Engineer: The target is a protein from an Erysipelotrichaceae bacterium, annotated as Molybdopterin: MNKQVICIVCPKGCKVTVSKQDGVYTTTGNACIRGNVYGIQEATEPKRVLTTTVKINGASIPRCPVVSSAPILKDDLFKVISLLEAVELTAPVHINQVICANVLGSGIDMIAAKTMEKKHDL

The starting binder is a nanobody: EVQLVESGGGVVQPGGSLRLSCVASRIKIKKMLLAWYRQTPGNQRDWLATITSNDPPFYADSVKGRFTVSRDNAKNTVYLQMNSLRPEDTALYYCRDEVRNYWGQGTLVTVSS

Backbone model:
Amino acid sequence: MNKQVICIVCPKGCKVTVSKQDGVYTTTGNACIRGNVYGIQEATEPKRVLTTTVKINGASIPRCPVVSSAPILKDDLFKVISLLEAVELTAPVHINQVICANVLGSGIDMIAAKTMEKKHDL
Amino acid sequence: EVQLVESGGGVVQPGGSLRLSCVASRIKIKKMLLAWYRQTPGNQRDWLATITSNDPPFYADSVKGRFTVSRDNAKNTVYLQMNSLRPEDTALYYCRDEVRNYWGQGTLVTVSS
């Protein structure tokens, strides 16, 4: 089974052909090993690091940036974003603090991407 | 602190149905991200479903079509309706507050002929 993907790891934009023989994946058309790794993952089980924001109370800005602890299945990205809409934090929040653990049973956490200090001055 | 109490577990024959309840205290379930998990002996807790205030629930593939999550805000309770039960559904069932990381004590479901 052959599948073609465009490698987006660098500006070259290699057109990578991913093939499977005897349970082994191989690539052609990639200029480097990064194109090999990208092509196989994109053809079999595409994953993306998720970055977004969640609501936070008591900070100077009402949104806290969050990031996934590992790449999430592409098909799960919008589901995780939907879950995070229900999240409401209270400052302070520290960088790398776990915001939502094991999203959708994936073993992947959403963590704070930035420290959010408590607002003192009102 | 938040307390979650599961109930409704019991013994049922294959093909039968049960409804589990998760009653929350001190925080309204409308403001919670609640999920159901189960655990068989010697295994990790498996995610089953998550319910939010605004969107339809999400289900694990293993239970989709057989299990349904719902809530009753007036009773501060989330339900897990389990239909077409199989012996492999035998487990200790937990509800969890996904944001605050609180777990209930669990309720046992046994599916046996």
């Amino acid at each position: 089974m052959n599948k073609q993907v465009i490698c987006i790891v660098c500006p070259k934009g290699c057109k990578v052909t991913v093939s499977k023989q005897d349970g082994v994946y191989t690539t052609t058309g990639n200029a480097c090993i990064r194109g090999n790794v990208y092509g196989i993952q994109e053809a079999t089980e595409p994953k993306r690091v998720l970055t977004t924001t969640v609501k936070i109370n008591g900070a100077s800005i009402p949104r806290c940036p969050v990031v996934s602890s590992a790449p999430i299945l592409k098909d799960d990205l919008f589901k995780v974003i939907s879950l995070l809409e229900a999240v409401e934090l209270t400052a302070p929040v520290h960088i790398n603090q776990v915001i939502c653990a094991n999203v959708l049973g994936s073993g992947i956490d959403m963590i704070a991407a930035k420290t959010m200090e408590k607002k003192h001055d009102l | 602190e938040v307390q979650l109490v599961e109930s409704g577990g019991g013994v049922v024959q294959p093909g039968g149905s049960l409804r589990l309840s998760c009653v929350a205290s001190r925080i309204k379930i409308k403001k919670m991200l609640l999920a159901w998990y189960r655990q068989t002996p010697g295994n990790q807790r498996d995610w089953l479903a998550t319910i939010t205030s605004n969107d339809p629930p999400f289900y694990a593939d293993s239970v989709k079509g057989r299990f349904t999550v719902s809530r009753d805000n007036a009773k501060n309770t989330v339900y897990l309706q389990m239909n077409s039960l199989r012996p492999e559904d035998t487990a200790l069932y937990y509800c969890r507050d996904e944001v605050r990381n609180y777990w209930g004590q669990g309720t046992l479901v046994t599916v046996s002929s």

Where do they meet?

Analyst: At a target helix carrying K79, S82, L83 and E85, and nearby loops including N102, L104 and G105. The binder's L33, T50, T52 and F58 gather around target L83, while its framework residues Y37 and W47 meet the loops. Numbering is sequential along each chain, without an antibody scheme. All structures and binding outcomes here are computed, and none is measured.

Engineer: The opening round is D55G, in the binder's CDR2. How does it fare?

Analyst: It is superior by the score and becomes the parent sequence. D55 hydrogen bonds to target S82, but also holds a negative charge near target E85. Glycine keeps no steady contact, so relief from that repulsion may outweigh the lost bond.

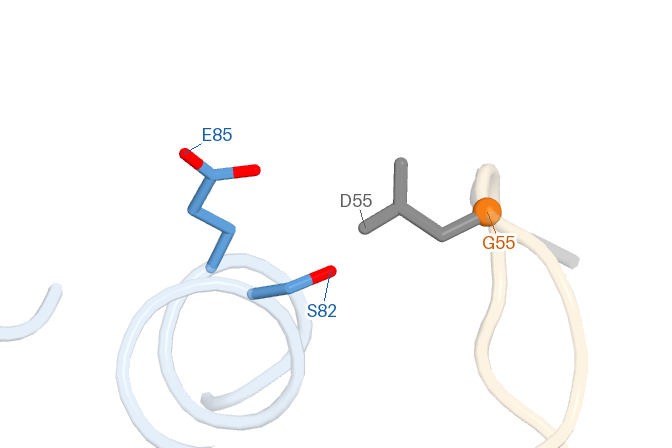
D55G near target S82 and E85, with the old side chain gray, the new one orange and target residues blue. Here and below, any dashes link polar atoms that lie close in one sampled model; the text counts only contacts that most of the models share.

Engineer: What about R96L/V99W in CDR3?

Analyst: That is expected to be a much weaker binder. In the parent sequence, R96 grazes target A101 and N102, and V99 rests against target V87. The variant cannot be placed reliably. Tryptophan may be too bulky, but this round cannot separate the substitutions.

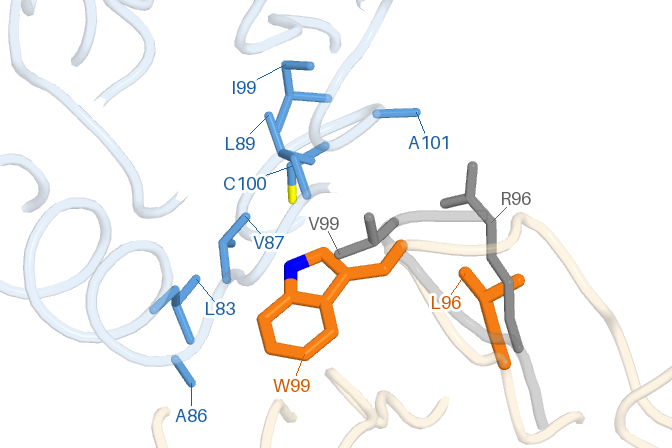
R96L/V99W with target residues including A86, V87, C100 and A101.

Engineer: And F58E/R96L/E98R/V99F?

Analyst: Far inferior by the score, with no dependable binding geometry. F58 in CDR2 lies against target K79, S82, L83 and L104, and glutamate would put a charge on that partly greasy surface. CDR3 also loses a charge, reverses another and gains bulk beside target V87, so blame cannot be assigned.

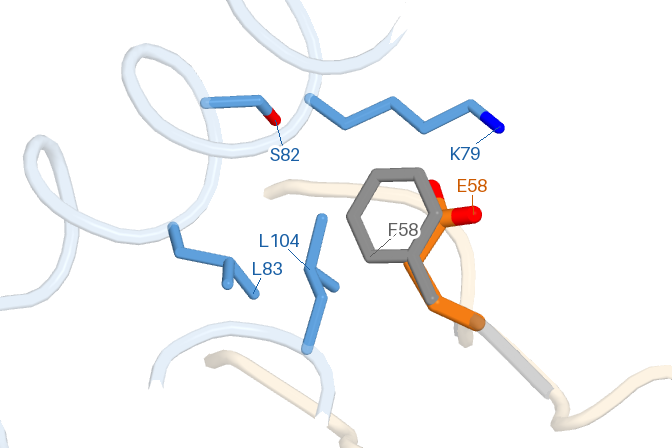
F58E laid onto the parent pose, beside target K79, S82, L83 and L104.

Engineer: How does R96H/R100K compare?

Analyst: It is about level by the score, and the parent sequence stays. Histidine gives up R96's faint contact with target A101 and N102, while neither arginine nor lysine at binder position 100 engages the target steadily. There seems little to lose in this pose.

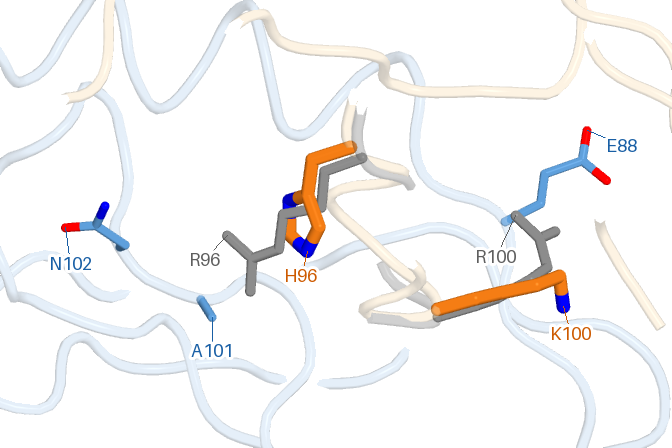
R96H/R100K near target E88, A101 and N102.

Engineer: What comes of L33A/F58Y, in CDR1 and CDR2?

Analyst: We expect a stronger binder, and both substitutions carry forward. A33 still meets target L83, while Y58 keeps only K79 of phenylalanine's partners. The pose shifts and hydrogen bonds appear from binder T52 to target S82, N54 to E85, and R96 to the backbone of A101. A smaller residue at 33 may let the binder settle differently, though this round alone cannot show that.

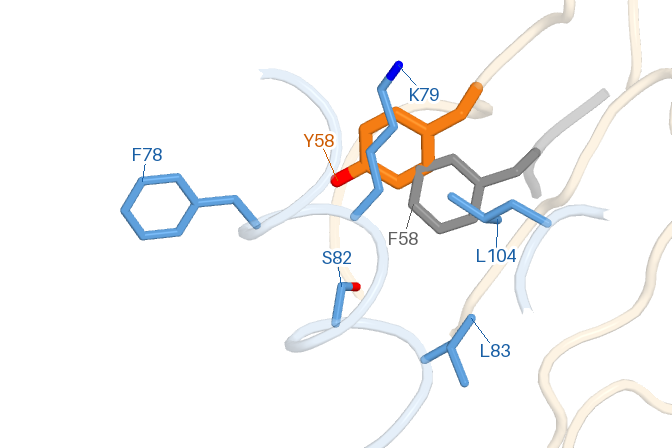
F58Y with target F78, K79, S82, L83 and L104.

Engineer: With that parent sequence, what does R96P do?

Analyst: Predicted binding is much weaker. R96 now hydrogen bonds to the target backbone at A101 and N102, and with proline the complex becomes uncertain. Proline cannot donate those bonds and may distort the base of CDR3. The earlier tolerance of histidine comes from a pose without them.

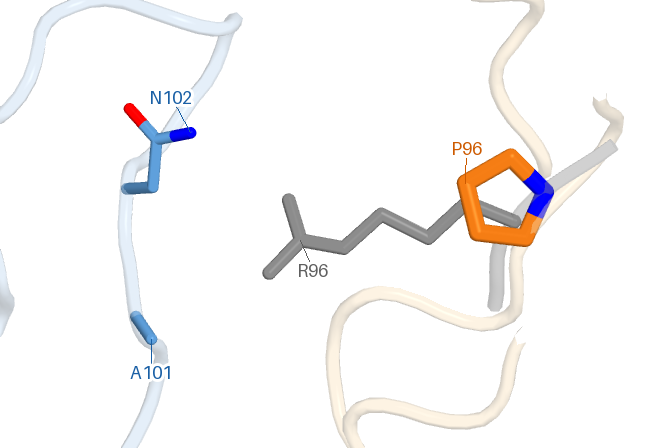
R96P laid onto the parent pose, beside target A101 and N102.

Engineer: And R100F, further along CDR3?

Analyst: By the score it is far inferior, and its placement is unreliable. R100 only brushes target A86, so the contacts do not explain the drop. Given the earlier tolerance of lysine, a charged, water-friendly side chain may suit this position.

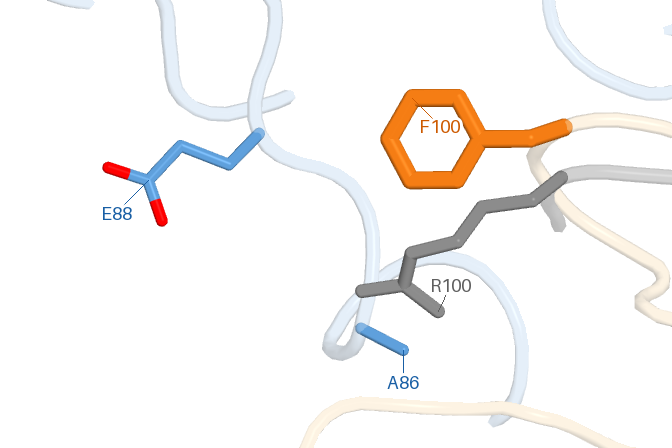
R100F near target A86 and E88.

Engineer: How about M32V/T50I/T52E/Y58F?

Analyst: A much weaker binder is expected, with no convincing docked arrangement. Binder M32 and T50 lightly contact target A86 and L104, respectively, and Y58 leans on K79. T52 bonds to target S82 and sits against L83, where glutamate could bury a charge. That is only one suspect among the substitutions.

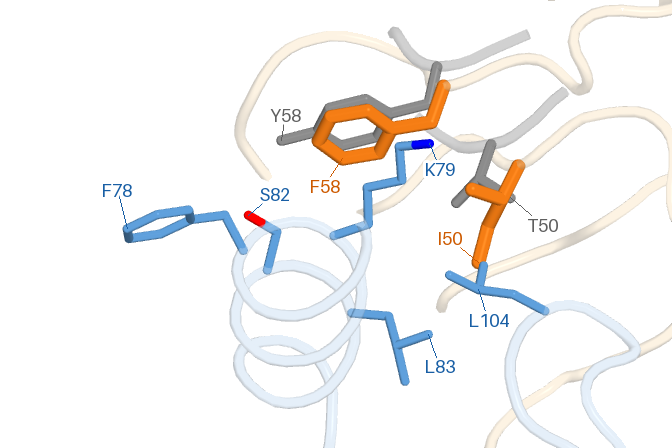
T50I and Y58F with target residues including K79, L83 and L104.

Engineer: What happens with V99W alone?

Analyst: It comes out far inferior by the score. V99 nestles among target A86, V87 and C100, whereas the tryptophan variant finds no trustworthy fit. This isolates the substitution and suggests room for a compact hydrophobic group, but not a double ring.

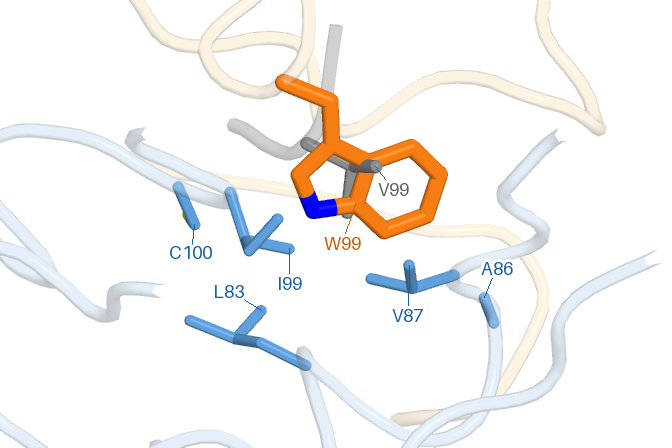
V99W with target residues including A86, V87 and C100.

Engineer: Where does A33V/Y58W/R96M/E98Y land?

Analyst: Far below the parent sequence by the score, and without a clear pose. It adds bulk against target L83 and K79, and replaces E98, which skims target C100, N102 and L104, with an aromatic ring. Methionine also lacks arginine's side-chain hydrogen bond donors. Any of these could contribute.

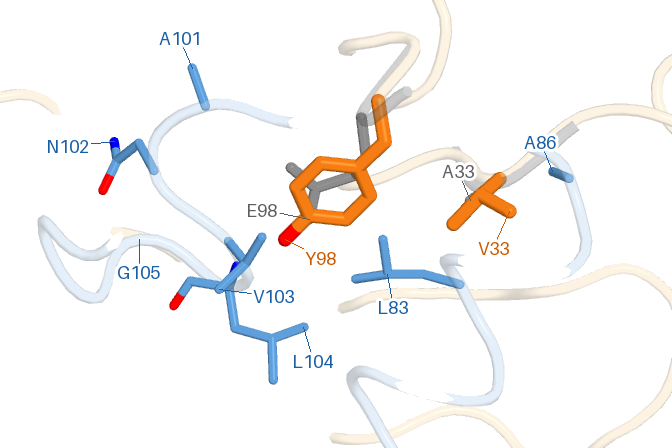
A33V and E98Y laid onto the parent pose, with target residues including L83, N102 and L104.

Engineer: And Y58F by itself?

Analyst: This is expected to be a stronger binder, and it becomes the parent sequence. Phenylalanine keeps the contact with target K79, and binder W47 now reaches that lysine too. The ring probably rests along the lysine's carbon chain and has no need of a hydroxyl. With F58 restored, L33A stands out as the useful half of the earlier pair.

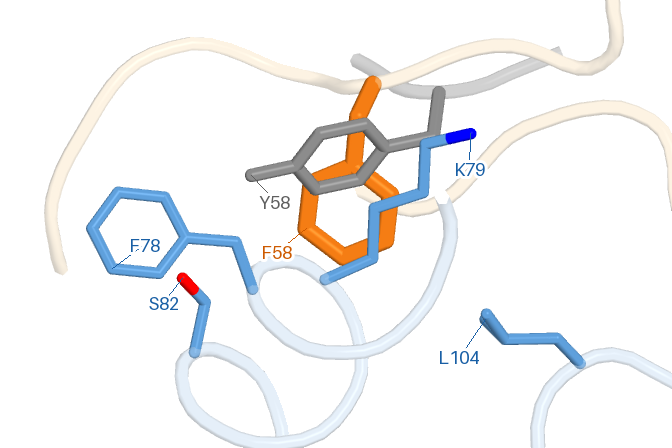
Y58F with target F78, K79, S82 and L104.

Engineer: What of F58R/Y59S/R96W/E98R?

Analyst: The score marks it as far inferior, and its position on the target is unresolved. Arginine at 58 would bring like charge to target K79, which Y59 also lightly contacts. Tryptophan at 96 is unlikely to reproduce arginine's bonds to the target backbone, and 98 reverses charge. Their effects cannot be disentangled.

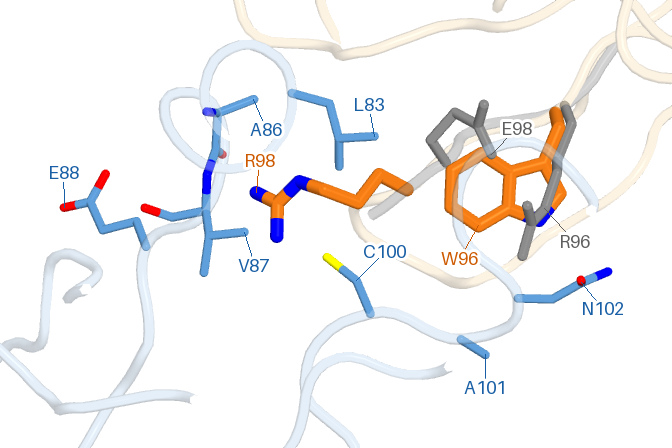
R96W and E98R laid onto the parent pose, with target residues including C100, A101 and N102.

Engineer: Then F58I/Y59V/R96P/E98D?

Analyst: Expected binding is much weaker, and no credible complex emerges. Both binder rings near target K79 disappear, and the acid at 98 shortens beside the target loop. R96P already does great damage alone, so we learn little about its companions.

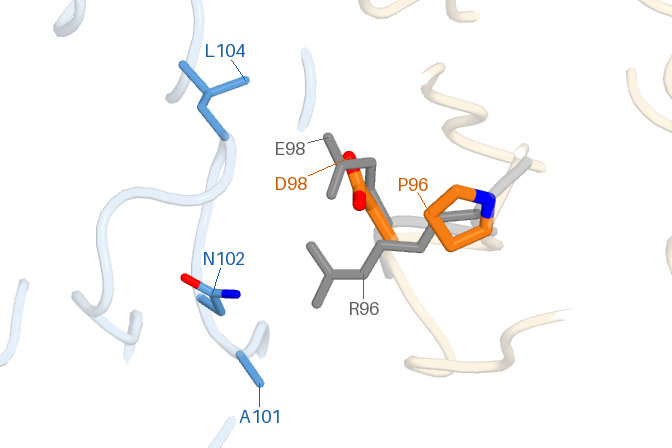
R96P and E98D laid onto the parent pose, beside target A101, N102 and L104.

Engineer: How does T52R/N54Y/F58L/Y59V do, all within CDR2?

Analyst: It is far inferior by the score, with the docking left uncertain. A long, charged arginine replaces the threonine against target L83, and tyrosine replaces the asparagine bonded to target E85. The rings near K79 go too. Crowding along the helix is plausible, but no single cause is established.

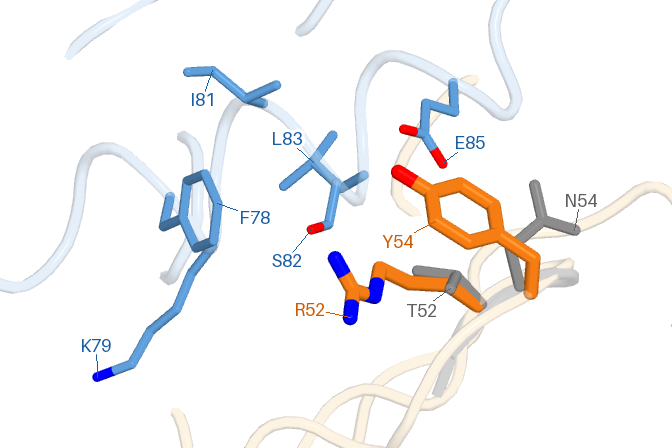
T52R and N54Y laid onto the parent pose, with target residues including S82, L83 and E85.

Engineer: And M32S in CDR1?

Analyst: Predicted binding is essentially unchanged, so M32 stays. Methionine and serine both just reach target A86. Since such different side chains fare alike, this position probably contributes little.

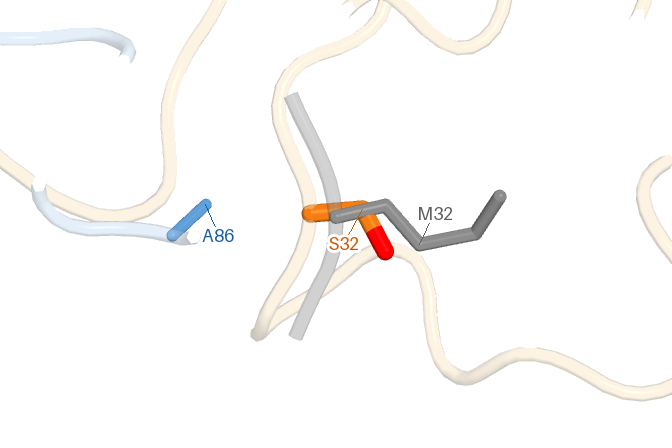
M32S beside target A86.

Engineer: What does K30R/N101D bring?

Analyst: A near tie by the score, and neither substitution is kept. Binder position 30 has no steady target contact with either basic residue. Binder position 101 glances off target A101 as amide or acid. Both appear peripheral.

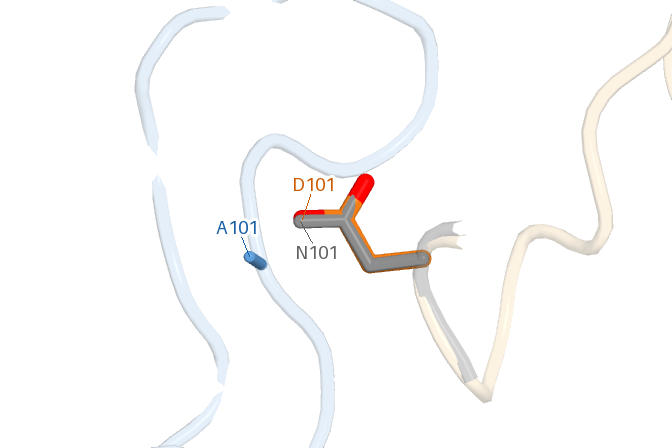
N101D beside target A101.

Engineer: And I29V/T52V/S53K/N54S?

Analyst: That is superior by the score and becomes the parent sequence. V52 lies against target S82 as well as L83, offering a nonpolar group of threonine's size. K53 rests against target E85, where S53 has no steady contact, and its positive charge should suit that acid. S54 keeps a hydrogen bond to E85 and adds a backbone one. Position 29 in CDR1 stays out of steady contact. The CDR2 changes are the likelier source of the gain, but none is isolated.

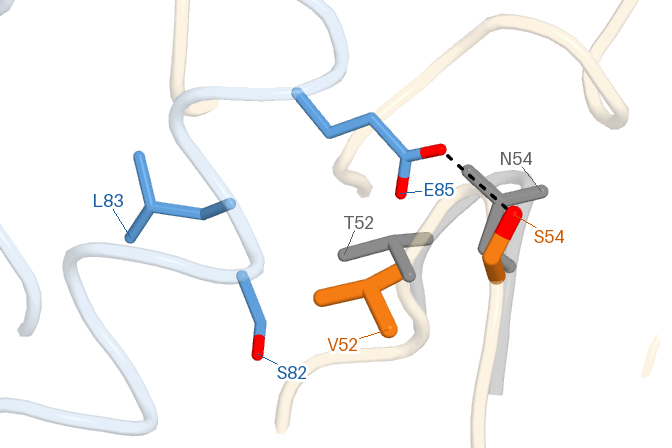
T52V and N54S with target S82, L83 and E85.

Engineer: Which design is best overall?

Analyst: The one carrying I29V/L33A/T52V/S53K/N54S/D55G, which is far superior to the start by the score and has a confidently predicted interface: EVQLVESGGGVVQPGGSLRLSCVASRIKVKKMALAWYRQTPGNQRDWLATIVKSGPPFYADSVKGRFTVSRDNAKNTVYLQMNSLRPEDTALYYCRDEVRNYWGQGTLVTVSS

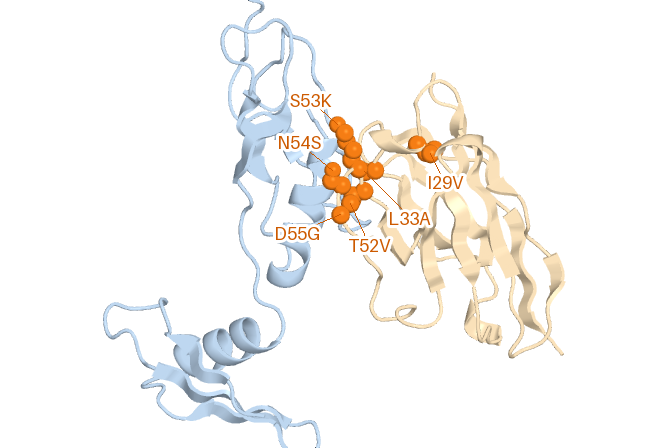
The whole final complex, target pale blue and binder pale orange, with side chains that differ from the start as orange spheres.

Engineer: So what does this target want from a binder?

Analyst: The predictions favor small nonpolar side chains around target L83, as with binder A33 and V52, and phenylalanine at 58 against target K79 and S82. Near target E85, they favor removing the acid at 55, and the best design offers lysine at 53 and a small hydrogen bonding residue at 54.

On the loop side, they favor keeping binder R96 bonded to the backbone of target A101 and N102, and compact V99 against A86, V87 and C100. Framework Y37 and W47 cover target L104, with Y37 also bonding to the backbone of G105, though neither is varied here.

The clearest things to avoid in the binder are proline at 96, tryptophan at 99 and phenylalanine at 100. Charged residues at 52 or 58 also look unfavorable, although they appear only alongside other substitutions.